Engineer: The target is Late embryogenesis abundant protein LEA-2 subgroup domain-containing protein.

Target sequence: MAAIPVNIVVDRHANFDVTFFITNKDGTPLNMVGYTGEAHFKKSYSATASVQVPLVFVNRTSGEIGISMTGAETGVLDRRRYVYDILLESPQGYKTRVIEGIVEVNPGVSS

Starting nanobody: EVQLVESGGRLVRTGGSLRLSCAASGDTFRIYQMGWFRQAPGKEREVVAEIRIYSGRTWHADFVKGRFTISRDNAKNTVYLQMNSLKPEDTAVYYCAALIRGSPAAYYRHWGQGTQVTVSS

Co-folded model of the target and the binder:
Amino acid sequence: MAAIPVNIVVDRHANFDVTFFITNKDGTPLNMVGYTGEAHFKKSYSATASVQVPLVFVNRTSGEIGISMTGAETGVLDRRRYVYDILLESPQGYKTRVIEGIVEVNPGVSS
Amino acid sequence: EVQLVESGGRLVRTGGSLRLSCAASGDTFRIYQMGWFRQAPGKEREVVAEIRIYSGRTWHADFVKGRFTISRDNAKNTVYLQMNSLKPEDTAVYYCAALIRGSPAAYYRHWGQGTQVTVSS
């Protein structure tokens, strides 16, 4: 399974919530019962520092997973662009990058 | 630190109903998802239901769908599990768990001590 490219837009200082539906190669929903996972934003692929962002399993049996950030958490994003991905681990220990892409950050005027 | 305390487990008859509660205390502002798990003797712990704290969206495992409902009191840092149409196979210790900011999203690190539910035939 190769990562699905998805770009997202985050309004800085606002709450941010996005969901994705992960499927198997045959198009059926990925059953994520027993999975763990993580999501990170980086300033570039070569950067050493990352921002680990909250990953939620919204509906494990339908493959629905999401990133959920408070306004305080989006407020720490001081760049206009980040790269990000979501990496899942199955109960058997198989690691799969399911989503990757660009984060575009709108800085806003209120905080 | 986050602390979780379950309550409400007891003996009930098949077909009966029961509501479990999980009160969260401490650094509760860090909690972004909570869930109910159960473990019967000799079996692995299994996820029963989950709720996203700020949106209120829920998920229920297929083996309890239509019978159990997870919910949350927005004012009290408390989640509930309403259990209807109980069956003997629902007999287990029920655990509340929380995901907190700064740890892997699908890795529950904070657990209550559990509450026993026993369903008699």

Analyst: Every structure and change in binding discussed here is computed rather than measured.

Engineer: With each chain numbered sequentially, the first trial is P104G, in the binder's CDR3. What happens?

Analyst: It ranks worse than the start. Glycine frees a backbone that proline constrains, but neither version is placed reliably on the target, so contacts cannot explain the result.

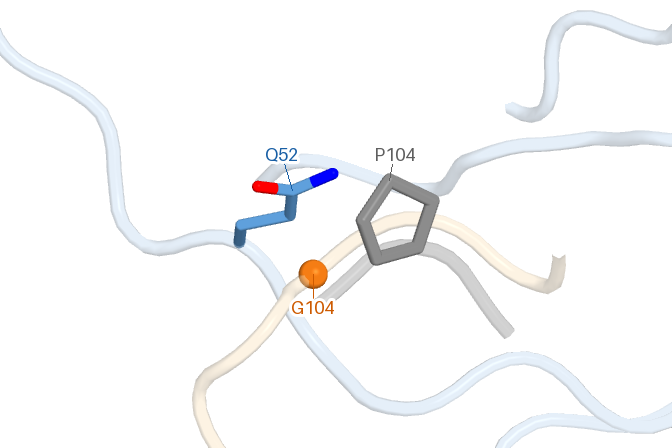
P104G near target Gln52, with the old binder laid onto the new pose, the old side chain gray, the new one orange and target residues blue. These views use one predicted model apiece and draw its polar contacts as dashes; the description keeps to bonds found in a majority of the models.

Engineer: What about Q33Y, in CDR1 of the starting design?

Analyst: That swap is expected to reduce affinity. A flexible amide gives way to a larger aromatic ring, with the binding pose uncertain both before and after.

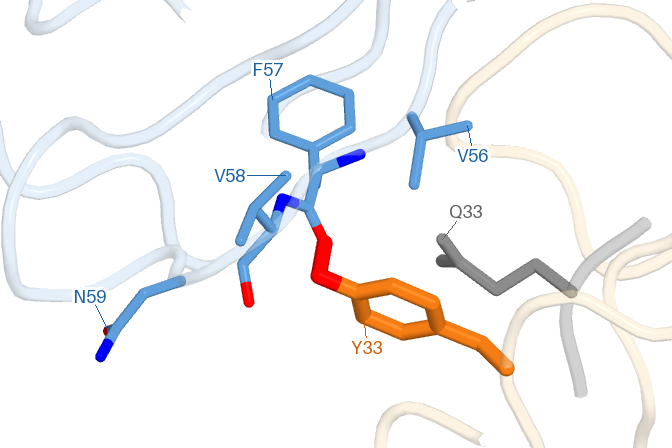
Q33Y with target Val56, Phe57, Val58 and Asn59.

Engineer: How does E50Q+A105Y fare?

Analyst: It is a poorer predicted binder than the start. CDR2 loses a negative charge while CDR3 gains bulk, and the two effects cannot be separated.

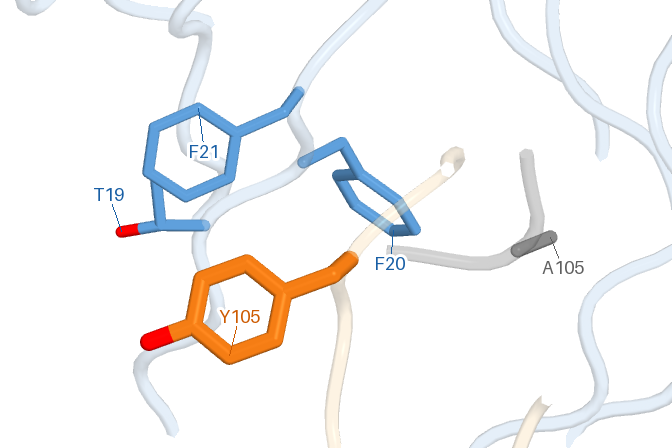
A105Y near target Thr19, Phe20 and Phe21, with the old binder laid onto the new pose.

Engineer: And Q33Y+A106H?

Analyst: The pair ranks worse. It adds rings to CDR1 and CDR3 without settling the pose. Since Q33Y is unfavorable alone, this says little about the histidine.

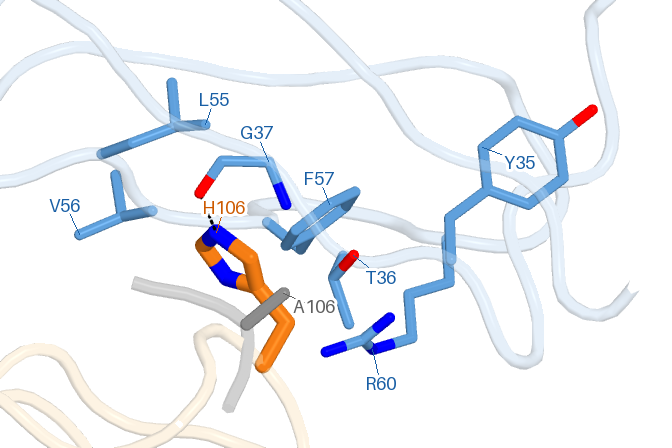
A106H with target Thr36, Gly37, Leu55 and Phe57.

Engineer: What does Y32N do in CDR1?

Analyst: It is expected to reduce affinity. Asparagine can still form hydrogen bonds but lacks tyrosine's broad ring. That surface may matter, though neither model is reliable enough to show it.

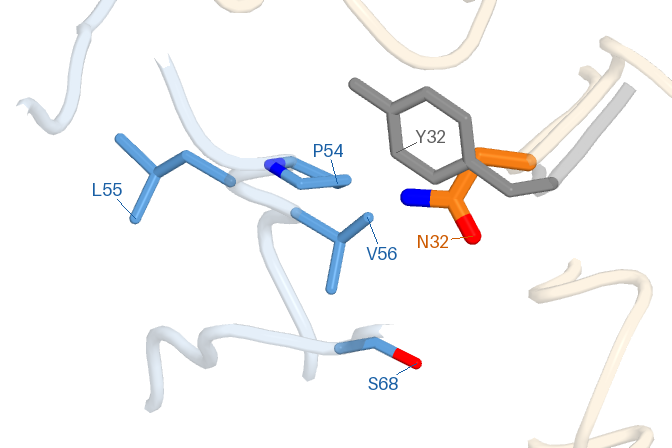
Y32N with target Pro54, Leu55, Val56 and Ser68.

Engineer: How about R52N+R101A?

Analyst: This ranks worse than the start. CDR2 and CDR3 each lose a long, positively charged side chain. The pose remains uncertain, and this trial alone cannot assign the cost to either swap.

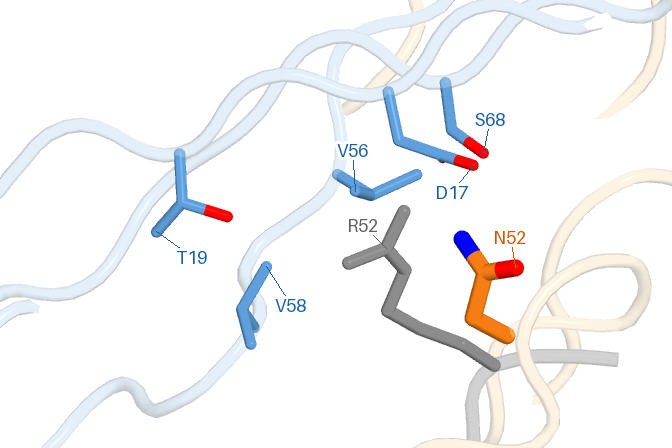
R52N with target Asp17, Val56, Val58 and Ser68.

Engineer: What comes of R101Y?

Analyst: The result is a poorer predicted binder. Tyrosine keeps this CDR3 position large but removes its charge. Arginine's charge or reach may be useful, although there are no dependable contacts to confirm that.

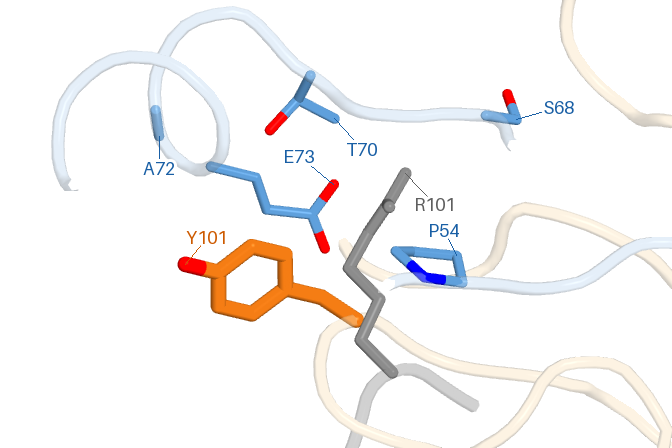
R101Y with target Ser68, Thr70 and Glu73.

Engineer: And W59Y+S103K?

Analyst: Together they rank worse. CDR2 gets a smaller aromatic ring and CDR3 an extra positive charge, but with no trustworthy pose the cause stays open.

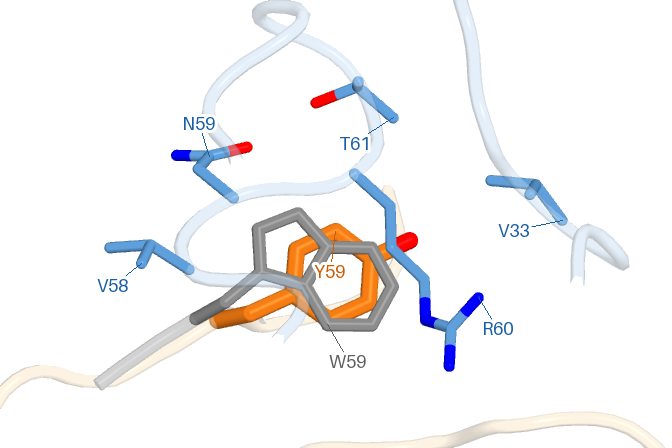
W59Y with target Val33, Asn59, Arg60 and Thr61.

Engineer: How does W59L compare with the start?

Analyst: It is expected to reduce affinity. Leucine is hydrophobic but smaller than tryptophan and not flat. Hydrophobicity alone may be insufficient here, though both poses are uncertain.

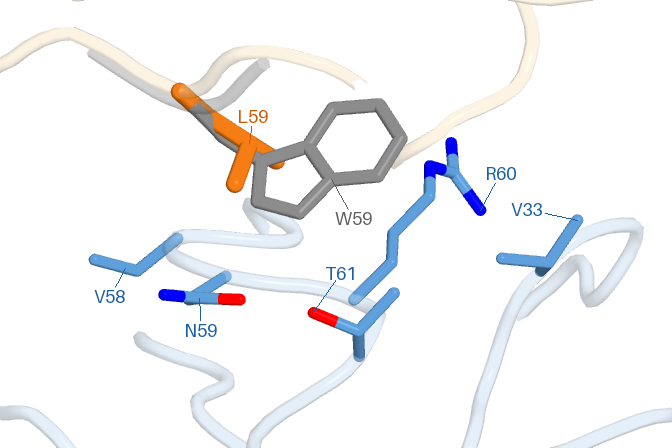
W59L with target Val33, Asn59, Arg60 and Thr61.

Engineer: What about W59Q?

Analyst: It ranks worse, so the start remains the best design so far. Glutamine offers a hydrogen bond donor, as tryptophan does, but no ring. That hints at a need for the ring itself, without a firm pose to back it up.

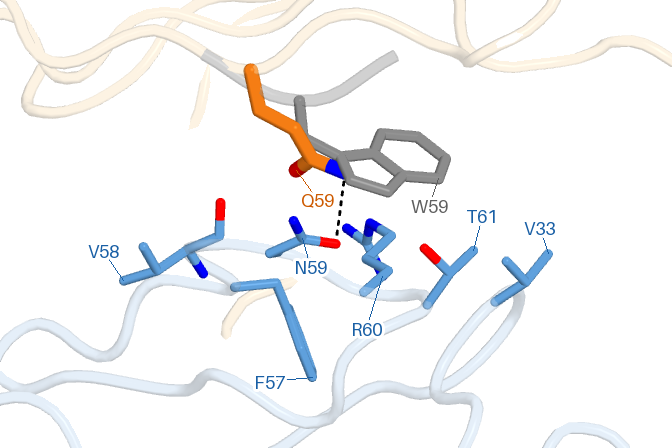
W59Q with target Val33, Phe57, Arg60 and Thr61.

Engineer: What does R52N do by itself?

Analyst: It ranks better and becomes the best design so far. The nanobody now has a credible pose, in which its Asn52 just grazes target Val56. So faint a contact hardly explains the gain, and removing arginine's length or charge may matter more. The result also points to R101A as the liability in the earlier pair.

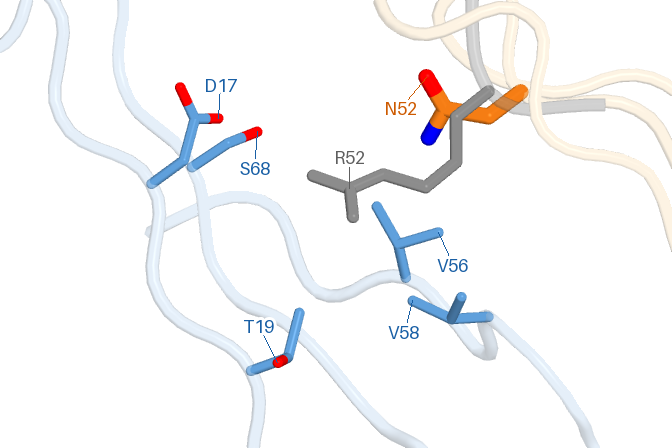
R52N with target Asp17, Val56, Val58 and Ser68.

Engineer: With R52N carried forward, how does A105H fare?

Analyst: It ranks far worse. The binder's Ala105, in CDR3, lightly brushes target Gly37, Glu38 and Gln52, and with histidine the pose becomes unreliable. There may be too little room for an imidazole ring so close to the target's strand.

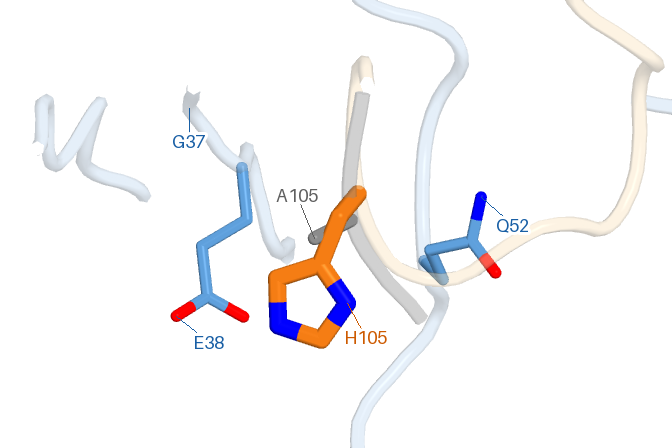
A105H with target Gly37, Glu38 and Gln52.

Engineer: And W59S+A106Y on the same background?

Analyst: That is a far poorer predicted binder, with no dependable placement. Beforehand, binder Trp59 rests against target Val33, Asn59, Arg60 and Thr61 and hydrogen bonds to Thr61. Binder Ala106 sits against target Leu55 and shares a backbone hydrogen bond with Gly37. Serine could give up the broad packing and tyrosine could crowd the backbone pairing, but neither swap is isolated.

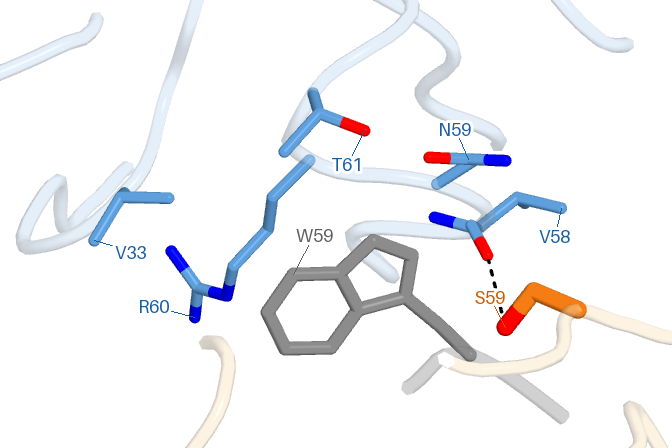
W59S with target Val33, Asn59, Arg60 and Thr61.

Engineer: What happens with P104G+A105P?

Analyst: The pair is expected to enhance affinity, and both swaps join the best design so far. Binder Pro104 has a backbone hydrogen bond to target Gln52, which Gly104 only skims. Meanwhile, Pro105 settles against target Glu38, replacing alanine's glancing contacts. Moving the proline along by one residue may shape CDR3 to fit the strand. P104G alone ranks worse in the starting design, but that background differs, so the credit belongs to the pair.

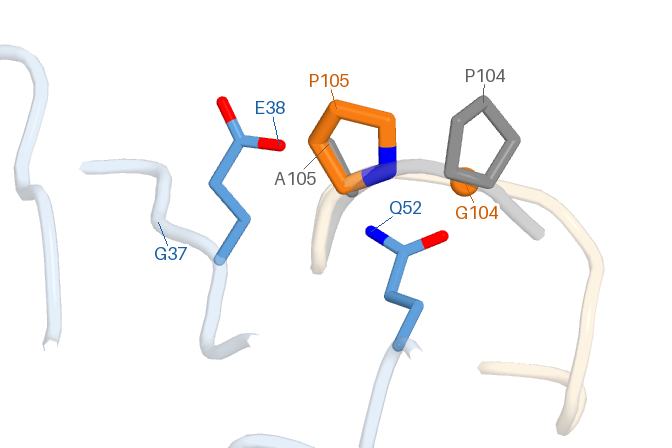
P104G+A105P with target Gly37, Glu38 and Gln52.

Engineer: Building on that design, what does N52Y do?

Analyst: It ranks far better and is carried forward. At this stage binder Asn52 lies against target Val56 alone. Tyr52 spans target Asp17, Val56, Val58 and Ser68, hydrogen bonding to Asp17 and Ser68. Elsewhere, binder Gln33 gains packing against target Val56 and Phe57, and binder Arg101 gains a hydrogen bond to target Ser68.

Tyrosine seems to suit this mixed patch, with a ring for the valines and a hydroxyl for their polar neighbors. Asparagine is probably too short to cover it, while arginine has the reach but lacks the aromatic surface.

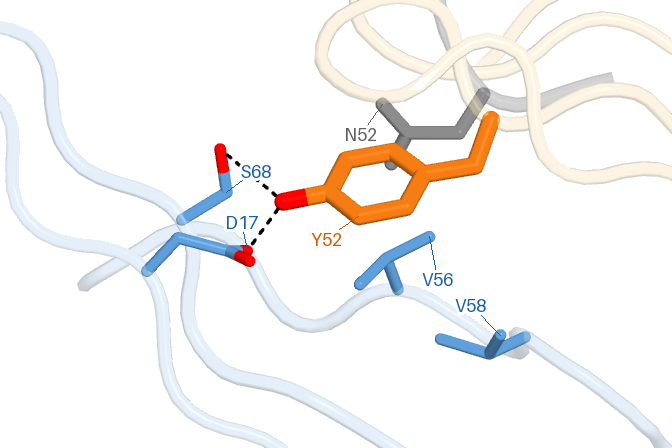
N52Y with target Asp17, Val56, Val58 and Ser68.

Engineer: How does Y54S+R101L compare with that?

Analyst: It is expected to reduce affinity sharply. Before the swaps, binder Tyr54 in CDR2 leans on target Asp17. Binder Arg101 hydrogen bonds to the backbone and side chain of target Ser68, lies against Thr70 and forms a salt bridge with Glu73. Afterward the pose is unresolved. Leucine cannot supply those polar interactions and serine has little packing surface, so either loss could contribute.

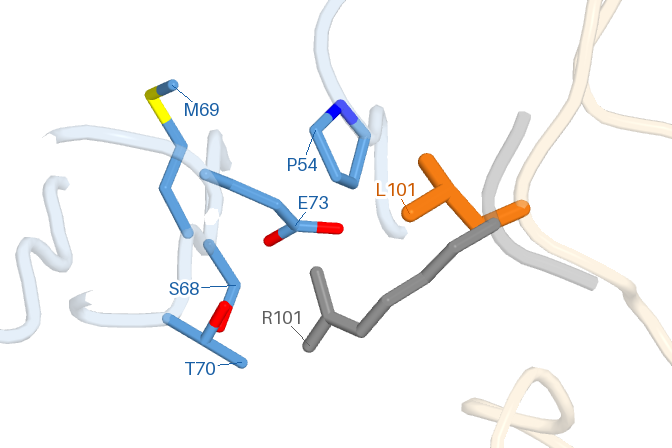
R101L with target Ser68, Met69, Thr70 and Glu73.

Engineer: What about G104L+A106V?

Analyst: It ranks far worse. Binder Gly104 only brushes target Gln52, while Ala106 fits against target Leu55 and pairs with the backbone of Gly37. With both enlarged, no reliable pose remains. Branched valine may obstruct that close approach, or leucine may disfavor the loop's bend, and the trial cannot distinguish them.

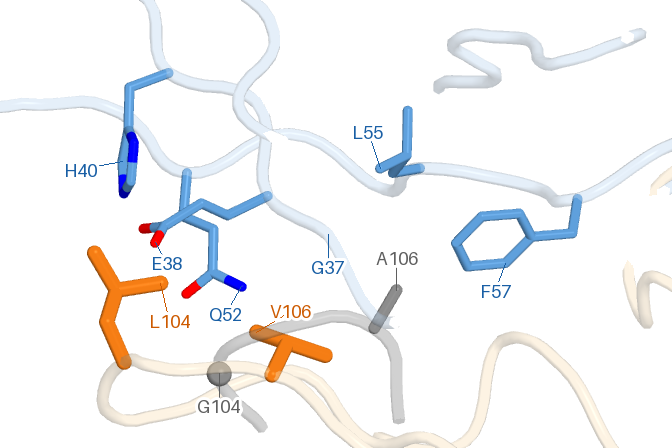
G104L+A106V with target Gly37, Glu38, Gln52 and Leu55.

Engineer: How does W59Q fare now, in the best design so far?

Analyst: It gives a much poorer predicted binder. Tryptophan covers target Val33 and the stretch from Asn59 to Thr61, with a hydrogen bond to Thr61, whereas the glutamine variant cannot be placed with confidence. This swap loses in both backgrounds, suggesting that a polar group cannot stand in for the broad indole ring.

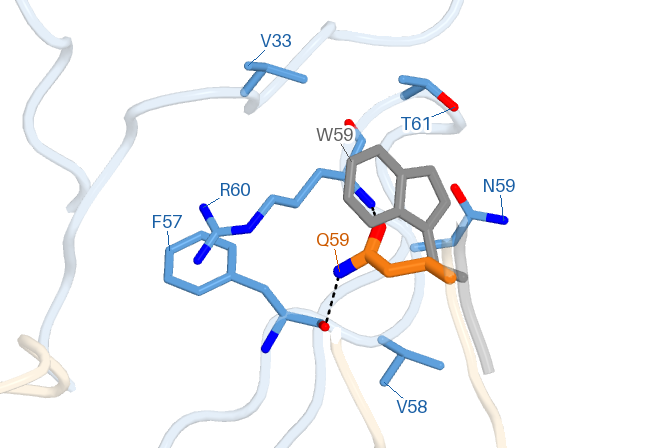
W59Q with target Val33, Asn59, Arg60 and Thr61.

Engineer: And G104H?

Analyst: It ranks far worse, so glycine stays. Both residues make only slight contact with target Gln52, so the local contacts do not explain the drop. Farther away, binder Gln33 loses its packing against target Val56 and Phe57, and binder Arg101 loses a hydrogen bond to target Ser68. Histidine may alter the loop's shape and shift how the nanobody sits.

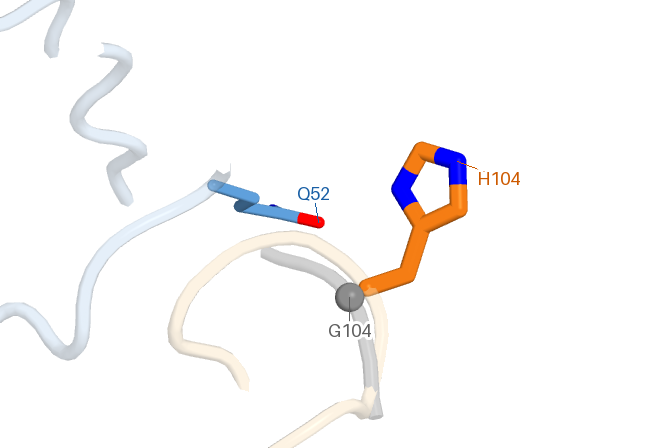
G104H with target Gln52.

Engineer: Which design is best overall?

Analyst: The one carrying R52Y+P104G+A105P relative to the start. It ranks far better than the start, and its interface is predicted with confidence.

Final sequence: EVQLVESGGRLVRTGGSLRLSCAASGDTFRIYQMGWFRQAPGKEREVVAEIYIYSGRTWHADFVKGRFTISRDNAKNTVYLQMNSLKPEDTAVYYCAALIRGSGPAYYRHWGQGTQVTVSS

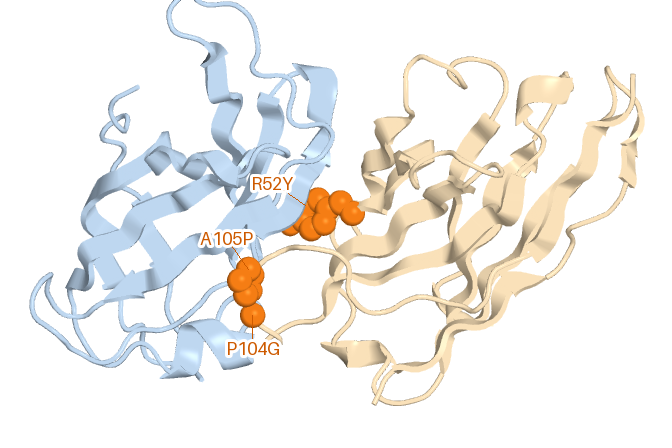
The whole final complex, with the target pale blue, the binder pale orange and the side chains that differ from the start as orange spheres.

Engineer: What does this target want from a binder?

Analyst: The predictions favor aromatic side chains that can also hydrogen bond in CDR2: Tyr52 over target Asp17, Val56, Val58 and Ser68, and Trp59 against target Val33 and Asn59 to Thr61. Binder Tyr54 adds contact with target Asp17. In CDR1, Tyr32 and Gln33 lie along target Pro54 to Phe57 and hydrogen bond to its backbone.

Charges are matched in the model, with binder Arg101 meeting target Glu73, binder Glu50 meeting target Arg60, and binder Arg57 meeting target Glu64, although no trial isolates Glu50 or changes Arg57. In CDR3, the predictions favor Gly104 and Pro105 together near target Glu38, followed by a small Ala106 that pairs with the backbone of target Gly37, and Tyr107 against target Thr36.

They argue against arginine at binder position 52, smaller replacements for Trp59 or Tyr32, tyrosine at 33, loss of Arg101, and bulky side chains at 104 to 106, though the evidence at 106 comes only from paired swaps.